Designing a minibinder against ribonuclease P protein component 2

Target sequence: MKGLKNLPLSLRERKRYIAFKIIPEEGEDFTYSDLQAGIWNTLLDFLGEYGVSRTSFWLMKDCWDEGQKMGILRCNHKSIDVVLTSLGMIDRLGDNRITFKILNITGTINSIKKKNYCSFKG

Starting binder, 66 residues: DEDKEEMFAITAALIIAADDRMERNDDKITEKFREFLSAFRAWIRSGTGSVEEVERYAEDFVKALQ

Structure prediction before any mutation:
Amino acid sequence: MKGLKNLPLSLRERKRYIAFKIIPEEGEDFTYSDLQAGIWNTLLDFLGEYGVSRTSFWLMKDCWDEGQKMGILRCNHKSIDVVLTSLGMIDRLGDNRITFKILNITGTINSIKKKNYCSFKG
Amino acid sequence: DEDKEEMFAITAALIIAADDRMERNDDKITEKFREFLSAFRAWIRSGTGSVEEVERYAEDFVKALQ
Repeated sequence: MKGLKNLPLSLRERKRYIAFKIIPEEGEDFTYSDLQAGIWNTLLDFLGEYGVSRTSFWLMKDCWDEGQKMGILRCNHKSIDVVLTSLGMIDRLGDNRITFKILNITGTINSIKKKNYCSFKG
Repeated sequence: DEDKEEMFAITAALIIAADDRMERNDDKITEKFREFLSAFRAWIRSGTGSVEEVERYAEDFVKALQ
């Protein structure tokens, strides 16, 4: 029975942090609400409500850098491929044509913050 | 479907492999990436094209990264 105490944390769903940047083609600037809606709606369209809930997706508002158009989102380690692909499906935020660029993927928020991907508040 | 799962993994890998030059250089690398994504979106959402066609766009993007 003693093996149960040593159950690996990977069986308990490990988190991953994805730092990204938005590269605009042309057009007016987009808002954080546009970003949030764009990502959320694309995930729902791809995965459905159940599928999105299984990703443990979370867009980290406090880490959004408006000037550099850089942000951080969180999901579980098993959902990396589907989350990244969903970001690749996004070609517009509001009326602005854009492309997502992935800057880094880490297992901790501190690793992301060390590379200055988070706002000055953090 | 096995082709969709494979292309999801390939697409995720290409998204990760995008060179930082997409920010610093002209739109050439970004254009090839967007062409790949457009082909992938068409195939996934509407069945337009073929997996081989999407793979050819992926190869063109990889070449642009060199």

The site on the target combines a helical surface, including Asp45, Phe46, Asp81, Leu84, Thr85, Gly88 and Met89, with loop residues Ile90 and Asp91 and strands carrying Ile23, Glu25, Ile98 to Ile102, and Ile105. Every structure and binding effect described here comes from computation, not from laboratory measurement. Each variant is built on, and compared with, the best design so far, called the incumbent. The first incumbent is the starting binder, which cannot be placed reliably on the target.

1. F8L + A12T + I16V is predicted to be deleterious. These edits to the binder's first helix shrink the hydrophobic side chains at positions 8 and 16 and add a branched one at 12. Neither design has a dependable binding mode, so contacts cannot explain the difference. The starting binder remains the incumbent.

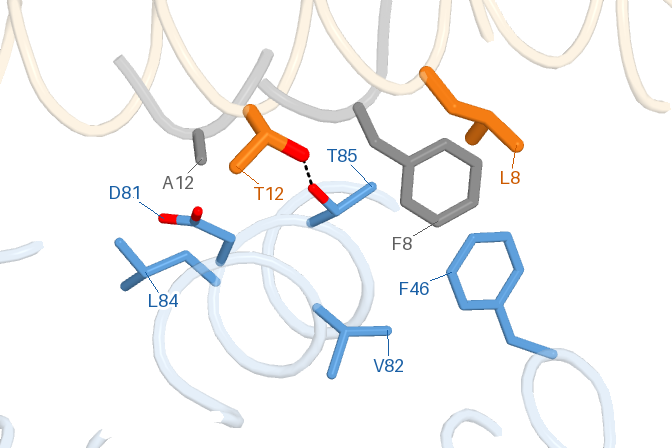
F8L and A12T near target Phe46, Asp81 and Thr85, with old side chains gray, new ones orange and target residues blue. Only one of the repeated predictions is pictured each time, with dashes for its possible hydrogen bonds; the discussion ignores those that don't recur across predictions.

2. D19S gives much stronger predicted binding and becomes the incumbent. The binder now settles into a defined position, with Ser19 of its first helix resting against target Lys101 and Ile102 and hydrogen bonding to the Ile102 backbone. A small, neutral hydroxyl probably suits this close approach to a strand better than a carboxylate, which is costly to strip of water.

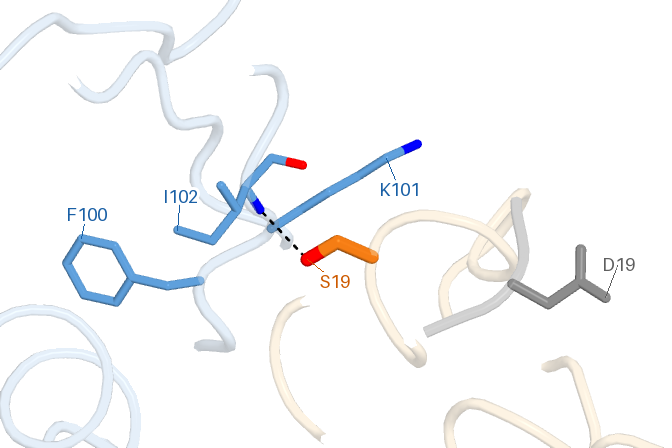
D19S beside target Phe100, Lys101 and Ile102, with the old binder superimposed on the new pose.

3. S19Y + R34N + R41Y is predicted to be strongly deleterious and is discarded. No reliable placement survives. Besides replacing the serine, the variant removes two anchors from the binder's second helix: Arg34, which pairs with target Glu25 and hydrogen bonds to Thr99, and Arg41, which hydrogen bonds to the backbone of target Gly88 and Met89. Any of these losses could matter.

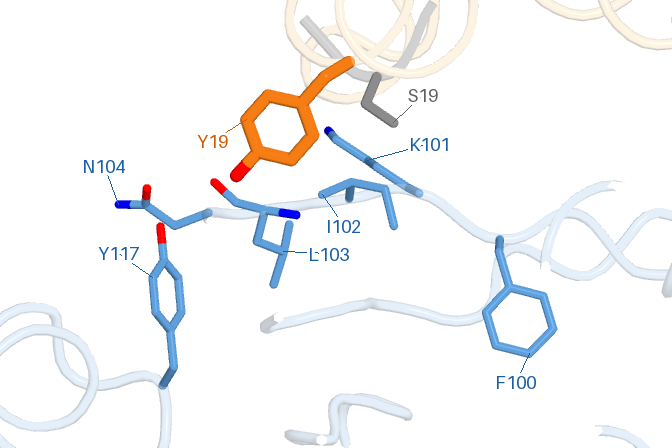
S19Y near target Lys101 and Ile102, with the variant superimposed on the earlier pose.

4. With A12I + L37M + R41L, predicted binding is much weaker, and the incumbent stays. Binder Ala12 normally lies against target Asp81 and Leu84, and binder Leu37 against target Gly88. Isoleucine may crowd the first spot, while leucine cannot make the side-chain hydrogen bonds of binder Arg41. The variant's position is too uncertain to check either idea.

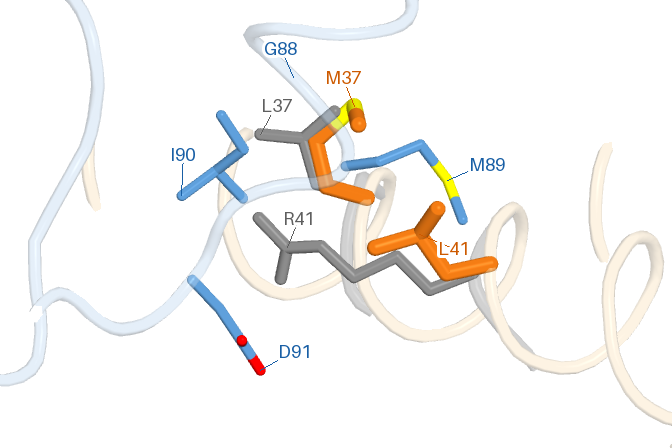
R41L and L37M near target Gly88, Met89 and Asp91, with the variant overlaid on the earlier pose.

5. F8W + A9L + R45L is predicted to be deleterious and is dropped. Binder Trp8 keeps the phenylalanine's contacts with target Phe46, Val82 and Thr85, and binder Leu9 meets target Asp81 more fully. Binder Leu45 reaches target Phe46 but forfeits the arginine's hydrogen bond to the Met89 backbone. The extra hydrophobic bulk apparently does not repay what is lost.

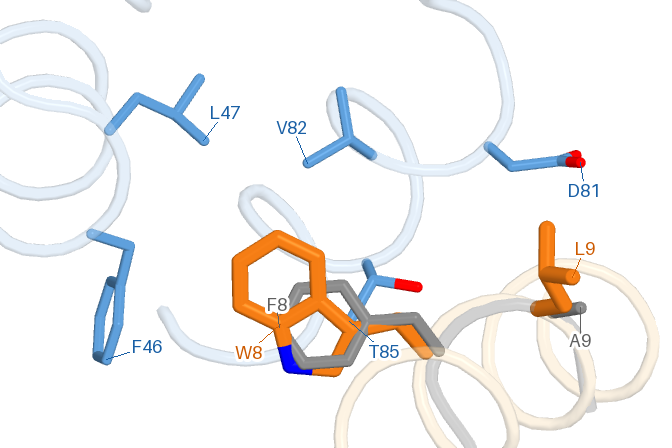
F8W and A9L beside target Phe46, Asp81, Val82 and Thr85.

6. For A9I + A12G + I16V, predicted binding is much weaker, so the incumbent holds. Binder position 9 still only grazes target Asp81. Binder Gly12 makes a backbone hydrogen bond to target Thr85 but gives up the alanine's packing on Asp81 and Leu84, and binder Val16 hardly reaches target Leu84. Thinner packing is a plausible cause, and glycine also tends to destabilize helices.

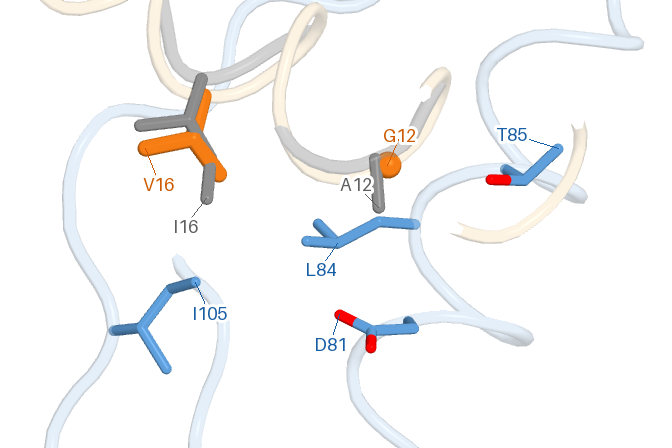
A12G and I16V facing target Asp81, Leu84, Thr85 and Ile105.

7. I16L + A18Y is predicted to be strongly beneficial, and both edits are carried forward. Where binder Ile16 touched only target Leu84, Leu16 also reaches Ile102 and Ile105, plausibly because its more distant branch fits this hydrophobic patch. Binder Tyr18 just brushes target Thr99. Elsewhere, binder Ile15 moves from target Ile102 to Thr85 and Gly88, and binder Glu23 gains a salt bridge with target Lys101. The contacts point toward the leucine, but the pair is tested together.

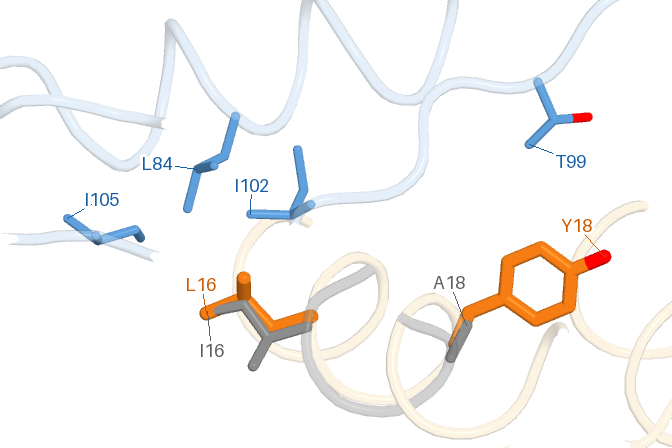
I16L and A18Y with target Leu84, Thr99, Ile102 and Ile105.

8. I15A + S19M + M22N makes predicted binding much weaker and is rejected. Binder Ala15 has little of the isoleucine's hold on target Thr85 and Gly88, and binder Asn22 loses the methionine's packing on target Ile23, Thr99 and Lys101. Binder Met19 finds target Leu87 and Phe100 but lacks the hydrogen bond to Ile102. The binder shifts, and its Glu23 salt bridge breaks.

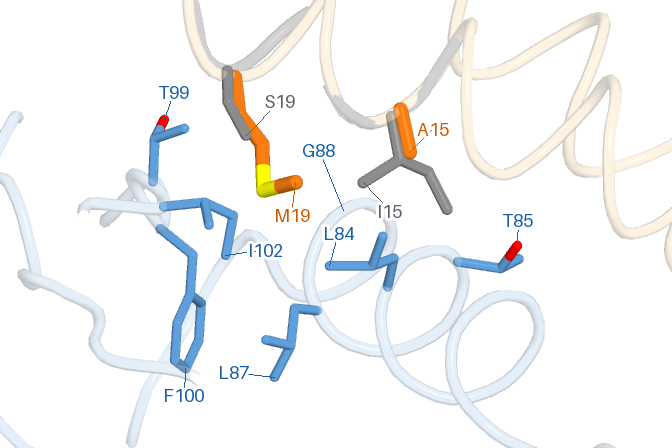
S19M and I15A near target Thr85, Gly88, Phe100 and Ile102, with the old binder overlaid on the new pose.

9. L16N is predicted to be deleterious, so leucine stays. Binder Asn16 only skims target Leu84, Ile102 and Ile105. Asparagine resembles leucine in shape, but these hydrocarbon side chains offer its amide no hydrogen-bond partner. This single edit suggests that hydrophobic packing here contributes to the interface.

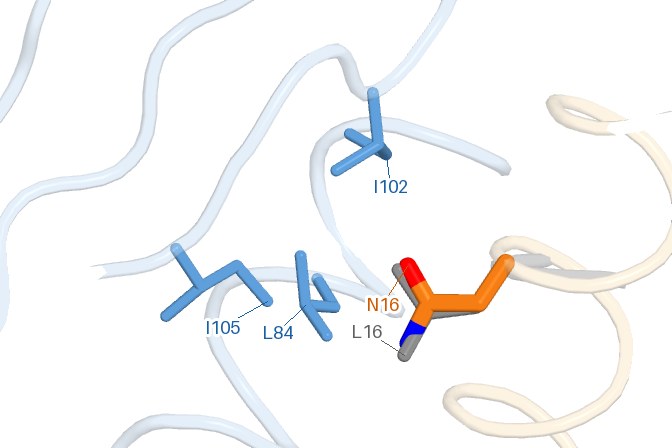
L16N facing target Leu84, Ile102 and Ile105.

10. Y18F is predicted to be neutral, and the incumbent keeps its tyrosine. Either ring at binder position 18 makes only glancing contact with target Thr99, so the hydroxyl appears dispensable. Whether the ring itself helps remains open.

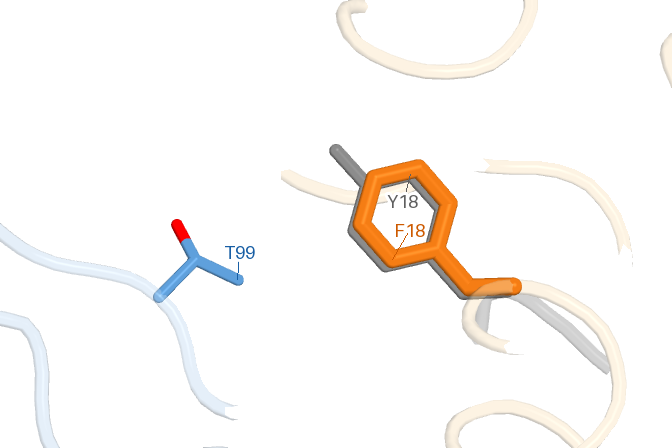
Y18F next to target Thr99.

11. Predicted binding is much weaker for F8N + T11E + R34Q, which has no trustworthy placement and is set aside. Asparagine removes the binder's aromatic cover over target Phe46, Val82 and Thr85, while glutamate puts a charge where binder Thr11 met target Thr85. Glutamine spares binder position 34 a like-charge encounter with target Arg97, but cannot form the salt bridge with Glu25.

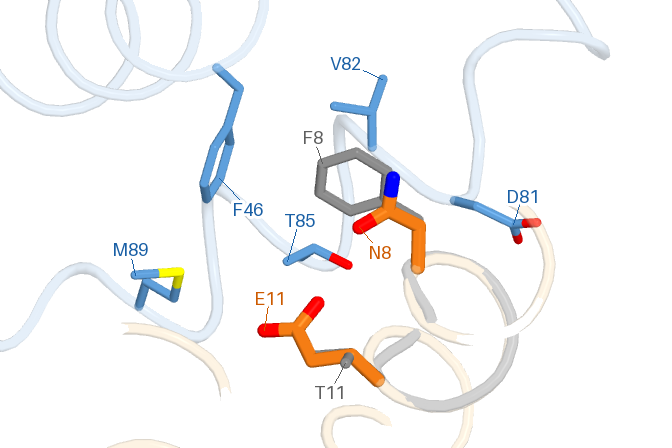
F8N and T11E near target Phe46, Val82 and Thr85, with the variant superimposed on the earlier pose.

12. A12R + L16I + R45K is predicted to be strongly deleterious, leaving the incumbent in place. The binding mode becomes uncertain. Binder Arg12 could in principle pair with target Asp81, but is probably too large for the alanine's space. Binder position 16 reverts to the residue that reached less of the hydrophobic patch, and lysine replaces the binder arginine paired with target Asp45.

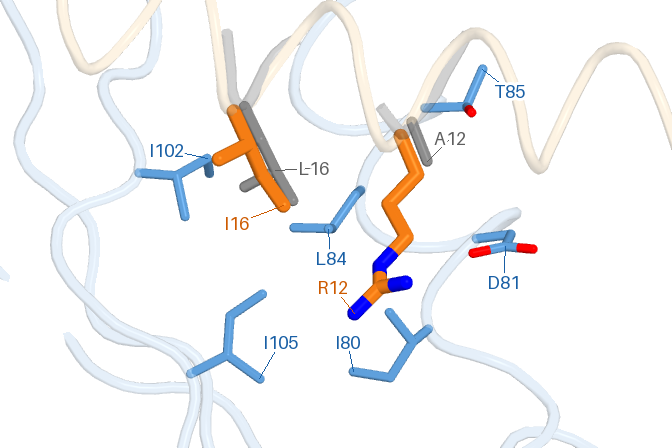
A12R and L16I near target Asp81, Leu84, Ile102 and Ile105.

13. M22E + I44V yields much weaker predicted binding and is not kept. Binder Glu22 makes no lasting contact, even with the oppositely charged target Lys101, whereas methionine lay across Ile23, Thr99 and Lys101. Binder Val44 retains target Phe46 and adds Met89. Lost packing at position 22 seems the likelier cause, although binder Ile15 and Ser19 also lose contacts.

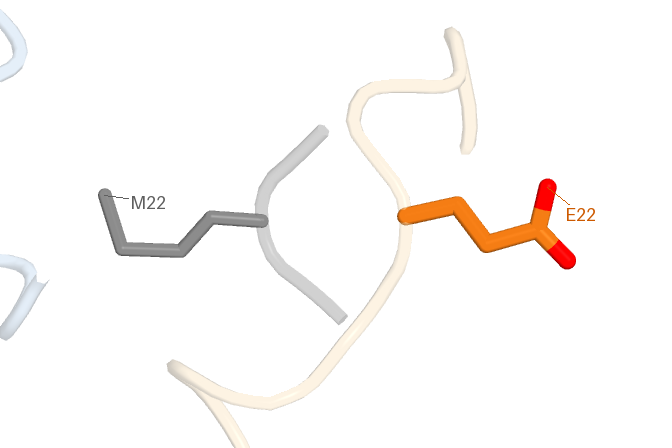
M22E, with the old binder overlaid on the new pose and no target residue near enough to draw.

14. I15K + E23Q + R41M is predicted to be strongly deleterious and is discarded. Lysine brings a charge to where binder Ile15 sits against target Thr85 and Gly88. The other edits remove the groups that pair with target Lys101 and hydrogen bond to the Met89 backbone. The variant cannot be positioned reliably, and the three effects cannot be separated.

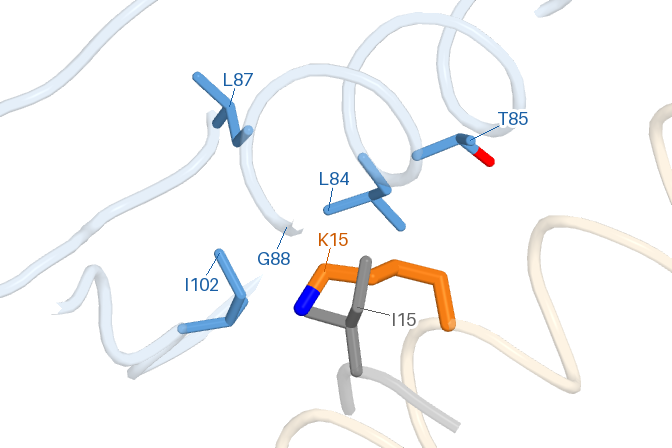
I15K near target Leu84, Thr85, Gly88 and Ile102.

15. With L16F + F40R, predicted binding is much weaker, and the incumbent stands. No credible binding mode remains. A rigid ring may fit the leucine's patch poorly, and arginine introduces charge where Phe40 of the binder's second helix covers target Phe46, Thr85 and Met89, a largely nonpolar surface.

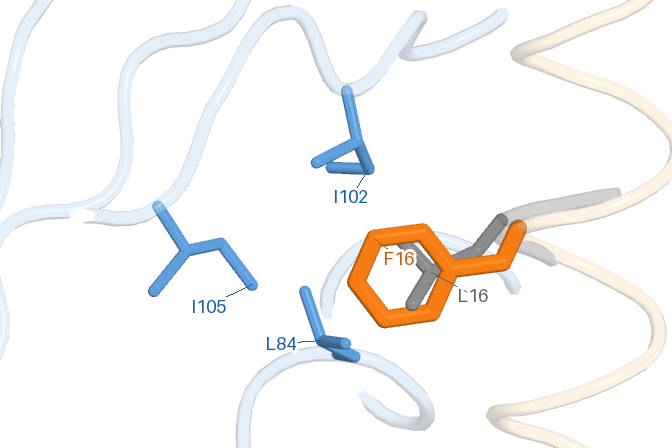
L16F beside target Leu84, Ile102 and Ile105.

16. A12I alone is predicted to be strongly deleterious, so alanine is retained. Binder Ile12 touches target Asp81 but no longer Leu84, and the whole binder shifts. Its Phe8 loses target Val82 and a backbone hydrogen bond to Thr85, and its Thr11 also leaves Thr85. Despite new contacts along the target's strands, the branched side chain seems to wedge the facing helices apart.

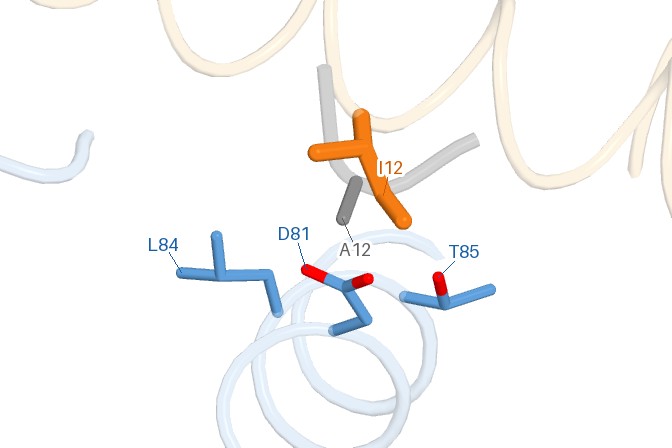
A12I against target Asp81, Leu84 and Thr85.

17. A12S + L16F + R34W gives much weaker predicted binding and is dropped. Binder Ser12 preserves the alanine's packing and adds a hydrogen bond to target Asp81. However, binder Phe16 keeps only target Ile102, and binder Trp34 trades the Glu25 salt bridge for a faint touch on target Thr99. The binder's salt bridge to target Asp45 also disappears. These losses may mask any value in the serine.

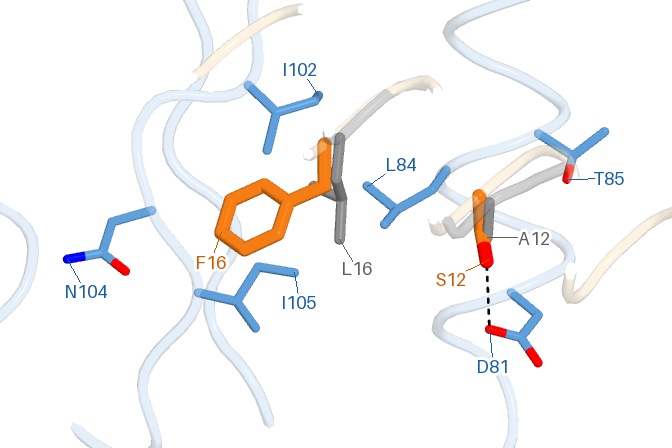
A12S and L16F with target Asp81, Leu84, Ile102 and Ile105.

18. K4R + L37R + R41K is predicted to be beneficial and becomes the incumbent. Binder Arg4 hydrogen bonds to the backbone of target Phe46, where lysine had no steady contact. Binder Arg37 lies against target Met89 and Asp91, improving on leucine's marginal reach. Binder Lys41 keeps the hydrogen bond to the Met89 backbone and adds a salt bridge with target Asp91. Positive charge plausibly suits this acidic loop, though no edit can be credited alone.

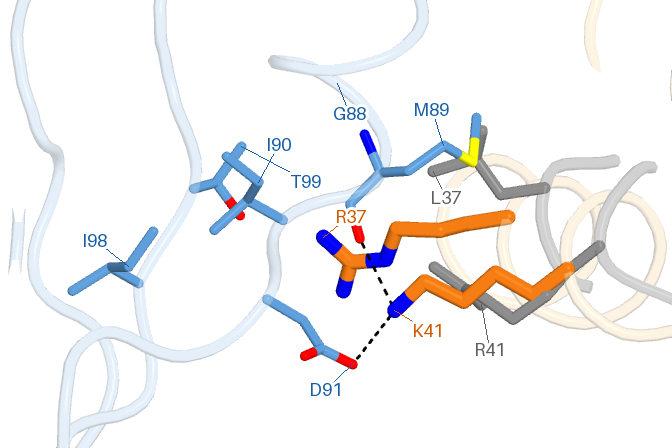
L37R and R41K beside target Gly88, Met89 and Asp91.

The best design overall carries K4R + I16L + A18Y + D19S + L37R + R41K. Its interface is modelled with confidence, and its predicted binding is much stronger than that of the starting binder.

Final binder: DEDREEMFAITAALILAYSDRMERNDDKITEKFREFRSAFKAWIRSGTGSVEEVERYAEDFVKALQ

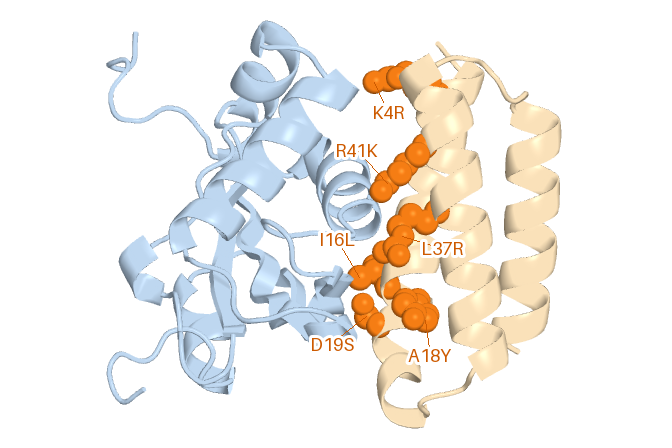
The final complex, with the target pale blue, the binder pale orange and side chains that differ from the start as orange spheres.

Against this target, the predictions favor closely fitted side chains along the binder's first helix. Single edits give the clearest evidence: serine at 19 to meet the backbone of target Ile102, leucine at 16 to cover target Leu84, Ile102 and Ile105, and alanine rather than isoleucine at 12. Position 18 accepts tyrosine or phenylalanine.

Combined edits support the rest less directly. The predictions favor binder Phe8 and Phe40 around target Phe46 and Thr85, binder Ile15 over target Gly88, and binder Met22 across the strands. Around this core, binder Glu23, Arg34, Lys41 and Arg45 pair with target Lys101, Glu25, Asp91 and Asp45, respectively, while binder Arg4 and Arg37 add further contacts. The changes to avoid are bulk at binder positions 12 and 19, a polar or aromatic residue at 16, polar or charged replacements for the hydrophobic core, and loss of the surrounding charge pairs.